The binder, an antibody Fv, covers one patch of a glutaredoxin family protein from the Asgard group: a helical stretch rich in lysine and arginine, the loop that follows it, and a nearby strand and helix. All structures and changes in binding described here come from computation, with none measured.

Target sequence: MHENLDFVKEDGEKNPCDIQVYALSTCGFCKRGLDFLRNNKITFRYIYVDQLKPDQRMKIKRDLRDKFEERLGFPFVVIDGGDKVLVGFTENKWKVAFLEA

Starting design: VH: EVQLQESGPSLVKPSQTLSLTCSVTGVSINSHHSNWIRKFPGNKFEYMGYIRSWGEAYYNPSLKSRISFTRDTSKNQFYLKLNSVTTEDTATYYCAILKLAIWGAGTTVTVSS VL: DVVMTQSPVSLPVSLGDQASISCRSSQSLLDEDFPIELHWFLQKPGQSPKLLIYKVSNRASGVPDRFSGSGSGTDFTFKISRVEAEDLGVYFCFQKSHNPYTFGGGTKLEIK

Predicted starting complex, target first:
Amino acid sequence: MHENLDFVKEDGEKNPCDIQVYALSTCGFCKRGLDFLRNNKITFRYIYVDQLKPDQRMKIKRDLRDKFEERLGFPFVVIDGGDKVLVGFTENKWKVAFLEA
Amino acid sequence: EVQLQESGPSLVKPSQTLSLTCSVTGVSINSHHSNWIRKFPGNKFEYMGYIRSWGEAYYNPSLKSRISFTRDTSKNQFYLKLNSVTTEDTATYYCAILKLAIWGAGTTVTVSS
Amino acid sequence: DVVMTQSPVSLPVSLGDQASISCRSSQSLLDEDFPIELHWFLQKPGQSPKLLIYKVSNRASGVPDRFSGSGSGTDFTFKISRVEAEDLGVYFCFQKSHNPYTFGGGTKLEIK
Repeated sequence: MHENLDFVKEDGEKNPCDIQVYALSTCGFCKRGLDFLRNNKITFRYIYVDQLKPDQRMKIKRDLRDKFEERLGFPFVVIDGGDKVLVGFTENKWKVAFLEA
Repeated sequence: EVQLQESGPSLVKPSQTLSLTCSVTGVSINSHHSNWIRKFPGNKFEYMGYIRSWGEAYYNPSLKSRISFTRDTSKNQFYLKLNSVTTEDTATYYCAILKLAIWGAGTTVTVSS
Repeated sequence: DVVMTQSPVSLPVSLGDQASISCRSSQSLLDEDFPIELHWFLQKPGQSPKLLIYKVSNRASGVPDRFSGSGSGTDFTFKISRVEAEDLGVYFCFQKSHNPYTFGGGTKLEIK
């Protein structure tokens, strides 16, 4: 999703699914989520939505809400091109999604 | 073309568990959130919650201790389970795909001894 | 929870009259980034609810232009410019701006 955006890829030892993280650079929960993926050596890609141009940031927010019917919260994680999402960092949900699958 | 149909018991005794099924045709439950809503006597609606297109549920906090949602994607069905019912749970229960503005016909459940 | 208060509870009208229904929320439904998720439904006896107006003022597909909605913040209005017999039933406002989603108490439109 949003394949035309410059997501930053971080390679890890595990690649359980395609993980796209939409984050805010100033958000503590976003840092915790990214660090969870890093500490568990999981491959992912991310983008800081707050560092994009306002038009582009708003388009991303609308696209995510329209496609997934979710109230936006960050980090917003799109799994396997949209098969499911995680909204916000909840350690137990992230363990189930990325470590127990 | 898209249709939703509720099914289940019309009478449940107090303290028992209410179980309802929503059968969906014309659209996949993997494409949209699936909703449960009930209408009490006197035209009072209560939004009960939804199960997300990927299977994770949101429950109205007022019901969270008693309610659970599940689904069977192979049958294109989703389910409501409401535990420990009382006469105050007597209502018409609707399933809905709210993004498409499509509701089932509703099923009336009476909780009585 | 956001409480949605509708008035009147009952609205008797003659055919051809204008009807006006008020809906007030206990909290603002304004969102900085997204349209207000305030919707209007009609439920006729023995039928499923039918969406008439979505996001305050947009008519759903196939809904006649005699139906309209307006408002912002906490105050919303639904109007029928010329009531027809097929318009009878109970009208509900419904908000999806805050979880849990909540409905107004309903307004019964009836012919006098």

H: and L: mark the binder's heavy and light chains, each numbered sequentially, and residues without a prefix belong to the target. Each candidate makes one substitution in the working design, the best so far, and is compared with it.

## Valine at H:56

Does H:Glu56Val affect binding? It seems to: predicted binding weakens sharply. In CDR-H2, H:Glu56 forms a salt bridge with Lys93 on a target helix. Valine is short and uncharged, so it cannot keep that pairing, although the candidate yields no reliable pose to confirm the cause.

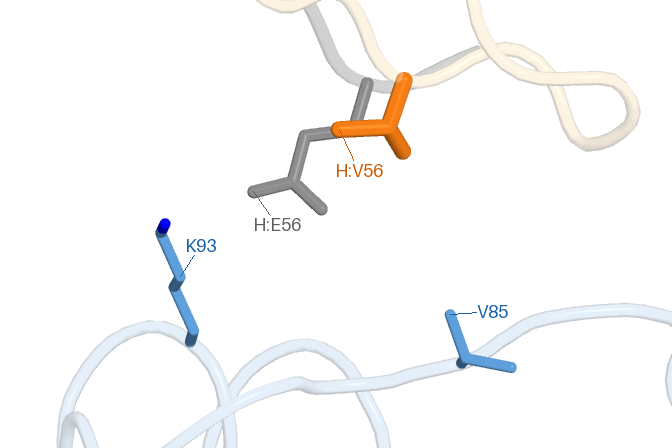
H:Glu56Val near Val85 and Lys93, with the old side chain in gray, the new one in orange and target residues in blue. Only one of the repeated predictions is pictured each time, with dashes for its possible hydrogen bonds; some don't hold up in repeat predictions, and the text doesn't count them.

## Tryptophan at H:56

What does H:Glu56Trp do to predicted affinity? It lowers it greatly, and the binder's placement becomes uncertain. An aromatic ring can sometimes lie against a lysine, but here it apparently cannot replace the charge pairing with Lys93.

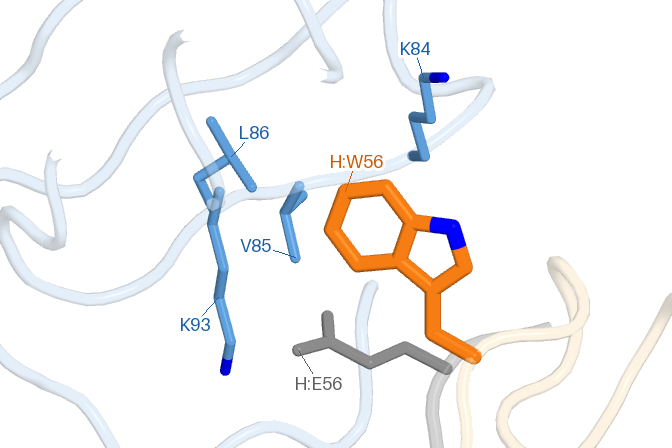
H:Glu56Trp beside Lys84, Val85, Leu86 and Lys93.

## Tyrosine at H:52

Should I worry about H:Arg52Tyr? Yes, binding is predicted to be much worse. H:Arg52, also in CDR-H2, lies against Glu70 in the target's loop and forms a salt bridge with it. Tyrosine removes the charge and adds a rigid ring. With no dependable pose, this candidate cannot tell us which matters more.

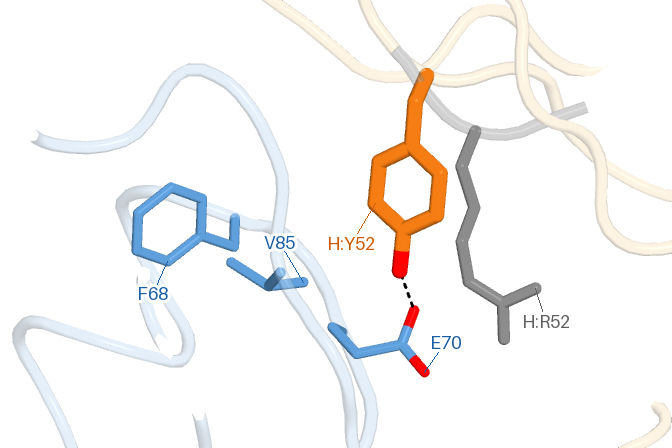
H:Arg52Tyr near Phe68, Glu70 and Val85.

## Tyrosine at H:56

Does H:Glu56Tyr change how well the binder holds? It appears to: modelled binding falls steeply, and no trustworthy pose emerges. Tyrosine's hydroxyl can form hydrogen bonds, but it is neutral and probably a poor substitute for the carboxylate facing Lys93.

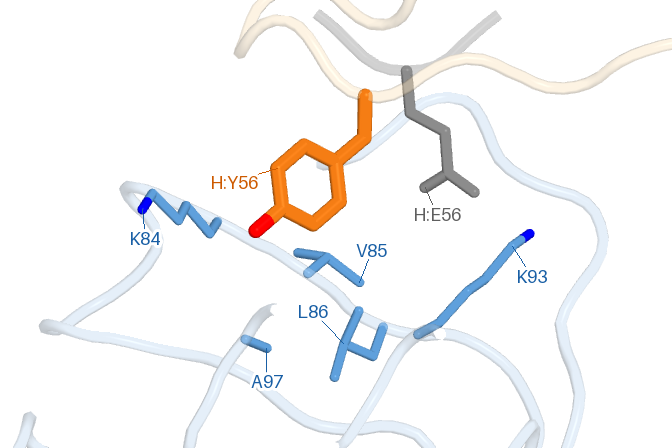
H:Glu56Tyr with Lys84, Val85, Leu86, Lys93 and Ala97.

## Aspartate at H:52

What happens to affinity with H:Arg52Asp? It is predicted to drop. The substitution puts a negative charge where arginine pairs with Glu70, so repulsion is plausible, though the candidate's own pose is too uncertain to show it. The starting design remains the working design.

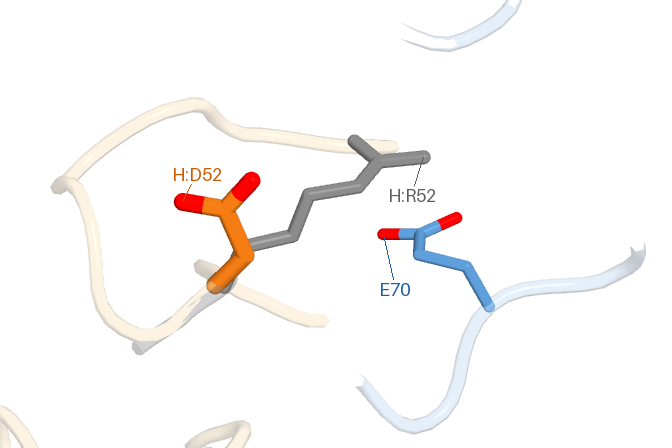
H:Arg52Asp, laid onto the earlier design's pose, next to Glu70.

## Glutamate at L:33

Could L:Asp33Glu spoil binding? No, predicted binding stays about the same. In CDR-L1, L:Asp33 rests against Met58 and forms a salt bridge with Lys61 on the basic helix. Glutamate keeps both contacts and also packs against Lys61. The extra length brings no clear gain, so aspartate stays.

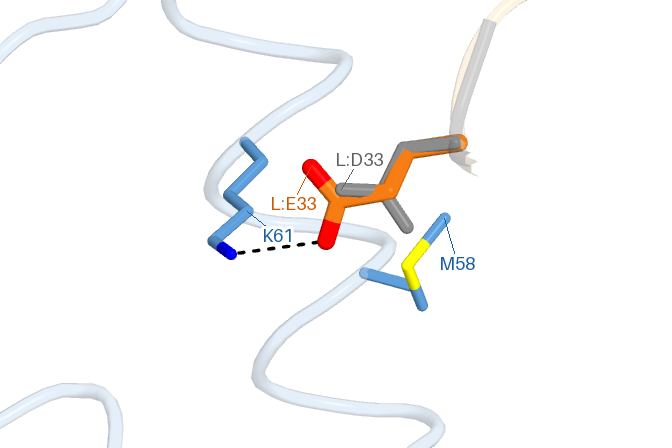
L:Asp33Glu beside Met58 and Lys61.

## Leucine at L:34

Does L:Phe34Leu make a difference? It seems to: predicted binding improves. Leucine sits against the same residues as phenylalanine, namely Lys61, Arg62, Arg65 and Leu72, whose side chains all offer hydrocarbon surface.

The new contacts come from its CDR-L1 neighbors. L:Asp33 gains a salt bridge with Arg57 and packs against Lys61, while L:Pro35 meets Arg62. The smaller side chain may let the loop settle closer to the helix. This candidate becomes the working design.

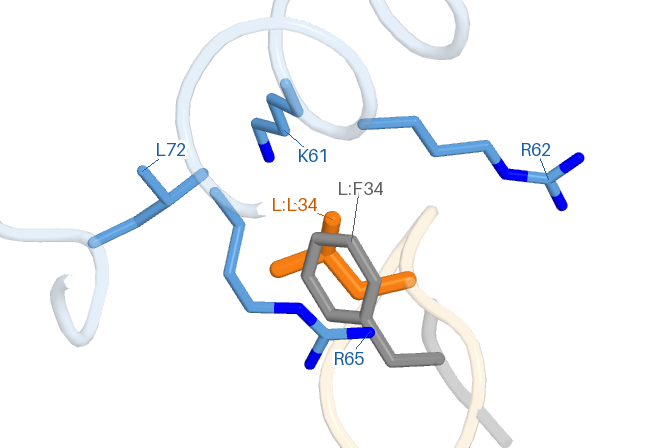
L:Phe34Leu among Lys61, Arg62, Arg65 and Leu72.

## Tryptophan at L:33

What does L:Asp33Trp do to affinity? The prediction is a large loss, with no well-defined pose. L:Asp33 now pairs with both Arg57 and Lys61, and tryptophan can form neither salt bridge. Since glutamate is tolerated here, the lost charge, the added bulk or both are likely responsible.

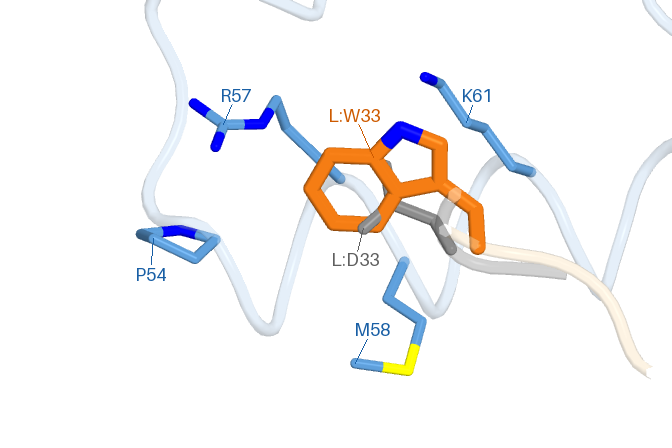
L:Asp33Trp near Pro54, Arg57, Met58 and Lys61.

## Proline at L:34

Is L:Leu34Pro a risk? Yes, binding is expected to worsen. Of leucine's four partners, proline retains only Arg65. The bridge from L:Asp33 to Arg57 also disappears, as does the packing of L:Pro35 on Arg62 and of L:Glu37 on Arg65. Proline probably reaches too little of the surface, and its constrained backbone may reshape the loop.

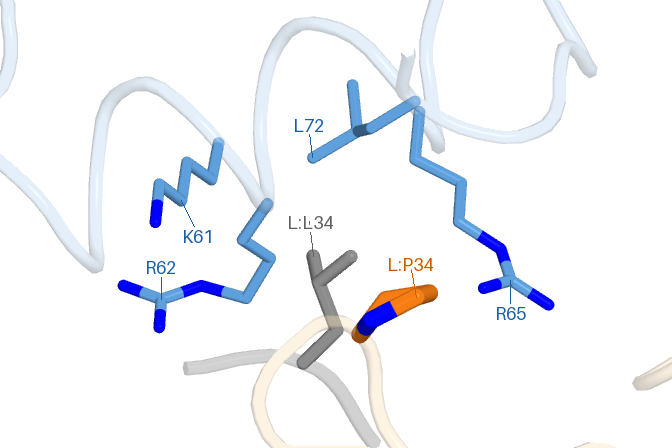
L:Leu34Pro with Lys61, Arg62, Arg65 and Leu72.

## Serine at H:99

Does H:Lys99Ser affect binding? Apparently so: computed binding is far weaker. From CDR-H3, H:Lys99 donates a hydrogen bond to the backbone of Asp66 and lies along Glu69. Serine is likely too short for either role and offers no positive charge to these acidic residues, but no reliable pose is available to check this.

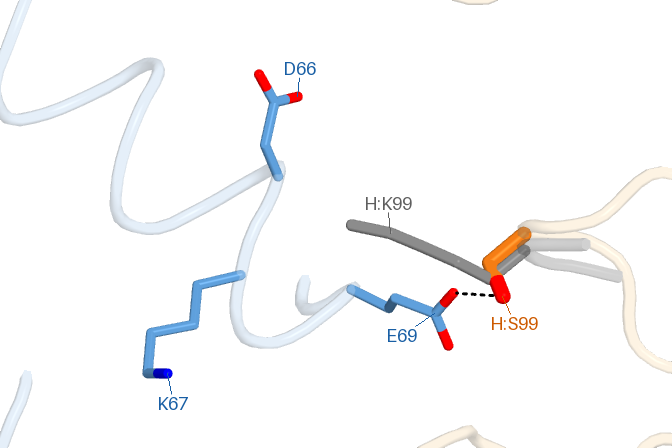
H:Lys99Ser near Asp66, Lys67 and Glu69.

## Glutamate at L:31

How does L:Asp31Glu change predicted affinity? It raises it. Aspartate at this CDR-L1 position has no steady contact with the target, whereas glutamate forms a salt bridge with Arg65, which also pairs with L:Glu37. One extra methylene seems to bring the same charge within reach. The substitution joins L:Phe34Leu in the working design.

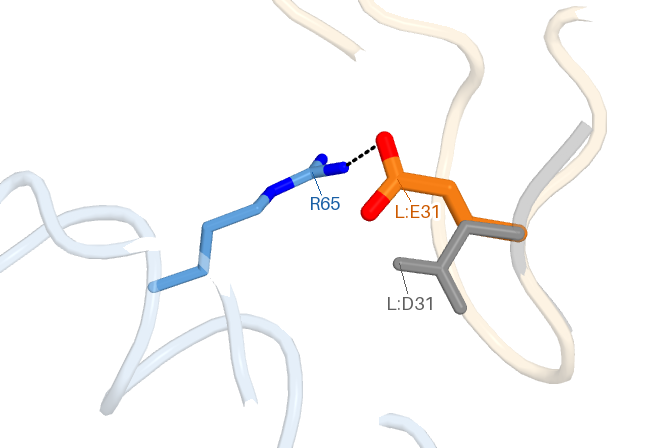
L:Asp31Glu beside Arg65.

## Leucine at H:56

Should H:Glu56Leu concern me? Yes, binding is predicted to decline. The salt bridge with Lys93 goes, and leucine finds no lasting contact in its place. Valine, tryptophan, tyrosine and leucine differ widely in shape but all lack the negative charge, which suggests that charge is what this position needs.

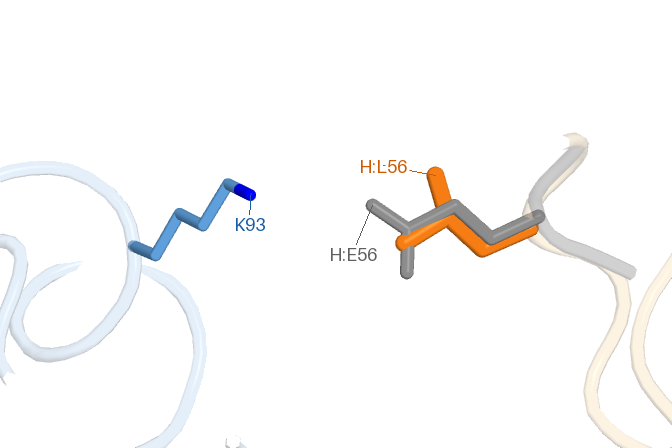
H:Glu56Leu near Lys93.

## Asparagine at H:33

Does H:His33Asn alter binding? It doesn't appear to, as the prediction hardly moves. In CDR-H1, H:His33 hydrogen bonds to the backbones of Phe68 and Glu69 and to Glu70. It also packs against Glu69 and bonds to it through its own backbone.

Asparagine keeps the Glu69 contacts but drops the bonds to Phe68 and Glu70, and H:Trp54 stops packing against Glu70. The retained contacts may be the ones that matter most. Histidine stays.

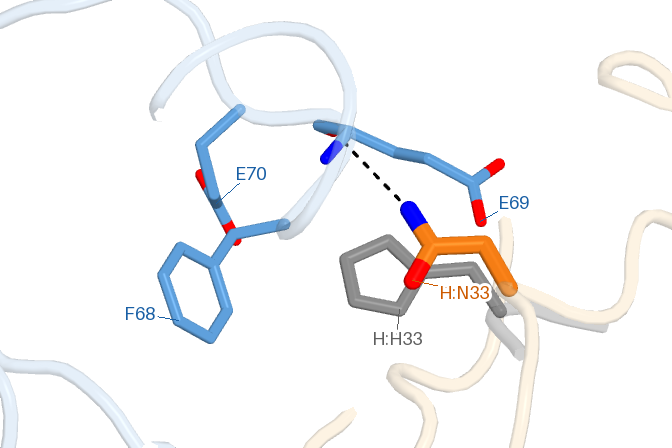
H:His33Asn with Phe68, Glu69 and Glu70.

## Alanine at H:52

What does H:Arg52Ala do to affinity? It leaves predicted affinity roughly unchanged, so arginine is kept. Alanine loses the salt bridge and only grazes Glu70, while in the other chain L:Asp33 gains a hydrogen bond from its backbone to Arg62.

The bridge to Glu70 therefore looks dispensable, at least in this working design. Tyrosine and aspartate probably suffer from what they add, an awkward ring and a repelling charge.

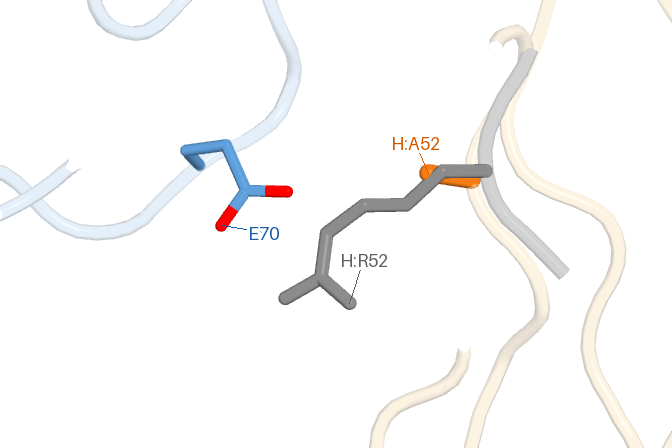
H:Arg52Ala next to Glu70.

## Tyrosine at H:53

Might H:Ser53Tyr damage binding? No, it is predicted to strengthen it greatly. Serine at this CDR-H2 position makes no consistent contact with the target. Tyrosine packs against Phe68 and hydrogen bonds to the backbone of Gly82. A ring tipped with a hydroxyl seems well suited to a site that offers a hydrophobic side chain near an accessible backbone. It is carried into the working design.

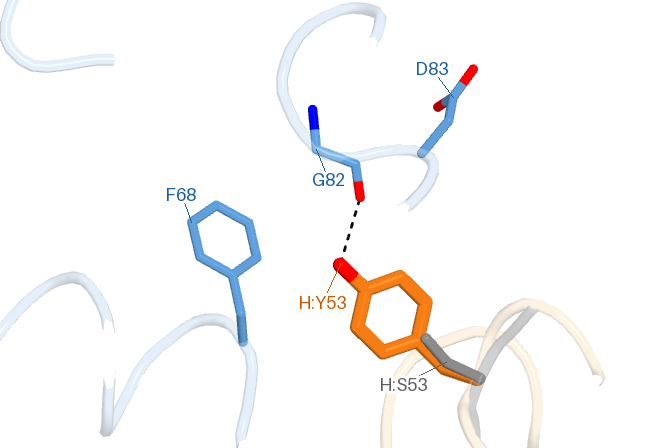
H:Ser53Tyr among Phe68, Gly82 and Asp83.

## Methionine at L:31

Does L:Glu31Met affect binding? It seems to: modelled binding weakens, so glutamate stays. Methionine packs against Arg65 but cannot form the salt bridge. L:Pro35 loses its backbone hydrogen bond to Arg65, and L:Glu37 stops packing there, though it also moves away from the like charge of Asp66.

The gains are a salt bridge from L:Glu32 to Lys61 and hydrogen bonds from the backbones of L:Asp33 and L:Lys96 to Arg62 and Arg65, respectively. These apparently do not compensate. Taken with the aspartate result, this suggests that the position needs both reach and charge.

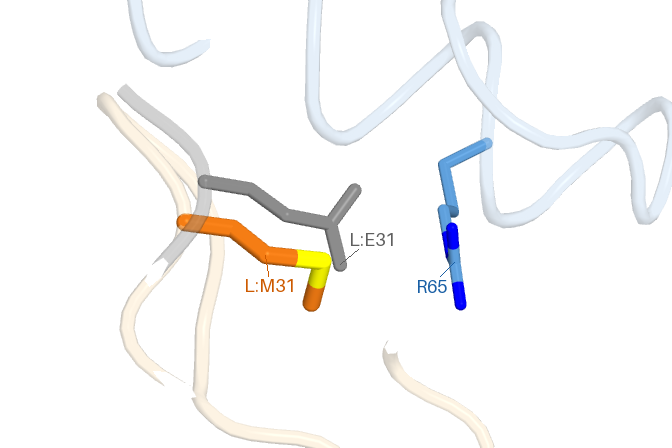
L:Glu31Met beside Arg65.

## What the target wants

The best design overall carries H:Ser53Tyr + L:Asp31Glu + L:Phe34Leu. It is predicted to bind much better than the starting design, and its interface is modelled with confidence.

Final design: VH: EVQLQESGPSLVKPSQTLSLTCSVTGVSINSHHSNWIRKFPGNKFEYMGYIRYWGEAYYNPSLKSRISFTRDTSKNQFYLKLNSVTTEDTATYYCAILKLAIWGAGTTVTVSS VL: DVVMTQSPVSLPVSLGDQASISCRSSQSLLEEDLPIELHWFLQKPGQSPKLLIYKVSNRASGVPDRFSGSGSGTDFTFKISRVEAEDLGVYFCFQKSHNPYTFGGGTKLEIK

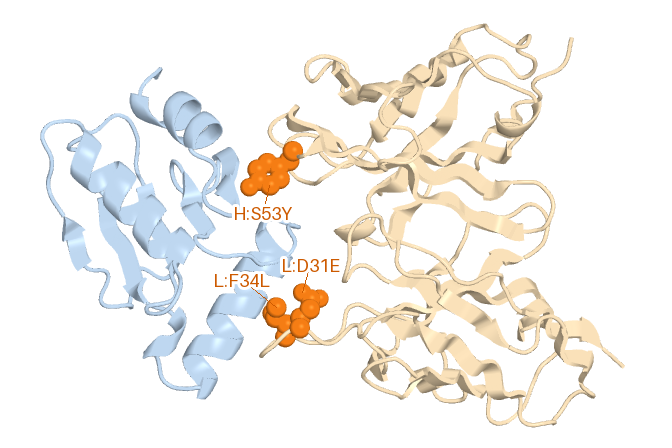
The final complex, with the target in pale blue, the binder in pale orange and the side chains that differ from the start as orange spheres.

Along the basic helix, the predictions favor an acidic CDR-L1: glutamate at L:31 to reach Arg65, and aspartate or glutamate at L:33 facing Lys61. Beside them, leucine at L:34 fits against Lys61, Arg62, Arg65 and Leu72 better than phenylalanine or proline.

In the heavy chain, they favor tyrosine at H:53 for Phe68 and the Gly82 backbone, glutamate at H:56 for Lys93, and lysine at H:99 for the Asp66 backbone and Glu69. H:Trp54, against Glu70, Lys84 and Val85, and L:Glu37, paired with Arg65, also sit in the interface, but neither is varied. There is more freedom at H:33, which accepts histidine or asparagine, and at H:52, which accepts arginine or alanine.

The predictions argue against replacing the acids at H:56, L:31 and L:33 with hydrophobic or aromatic side chains, shortening H:99 to serine, putting proline at L:34, or placing tyrosine or aspartate at H:52.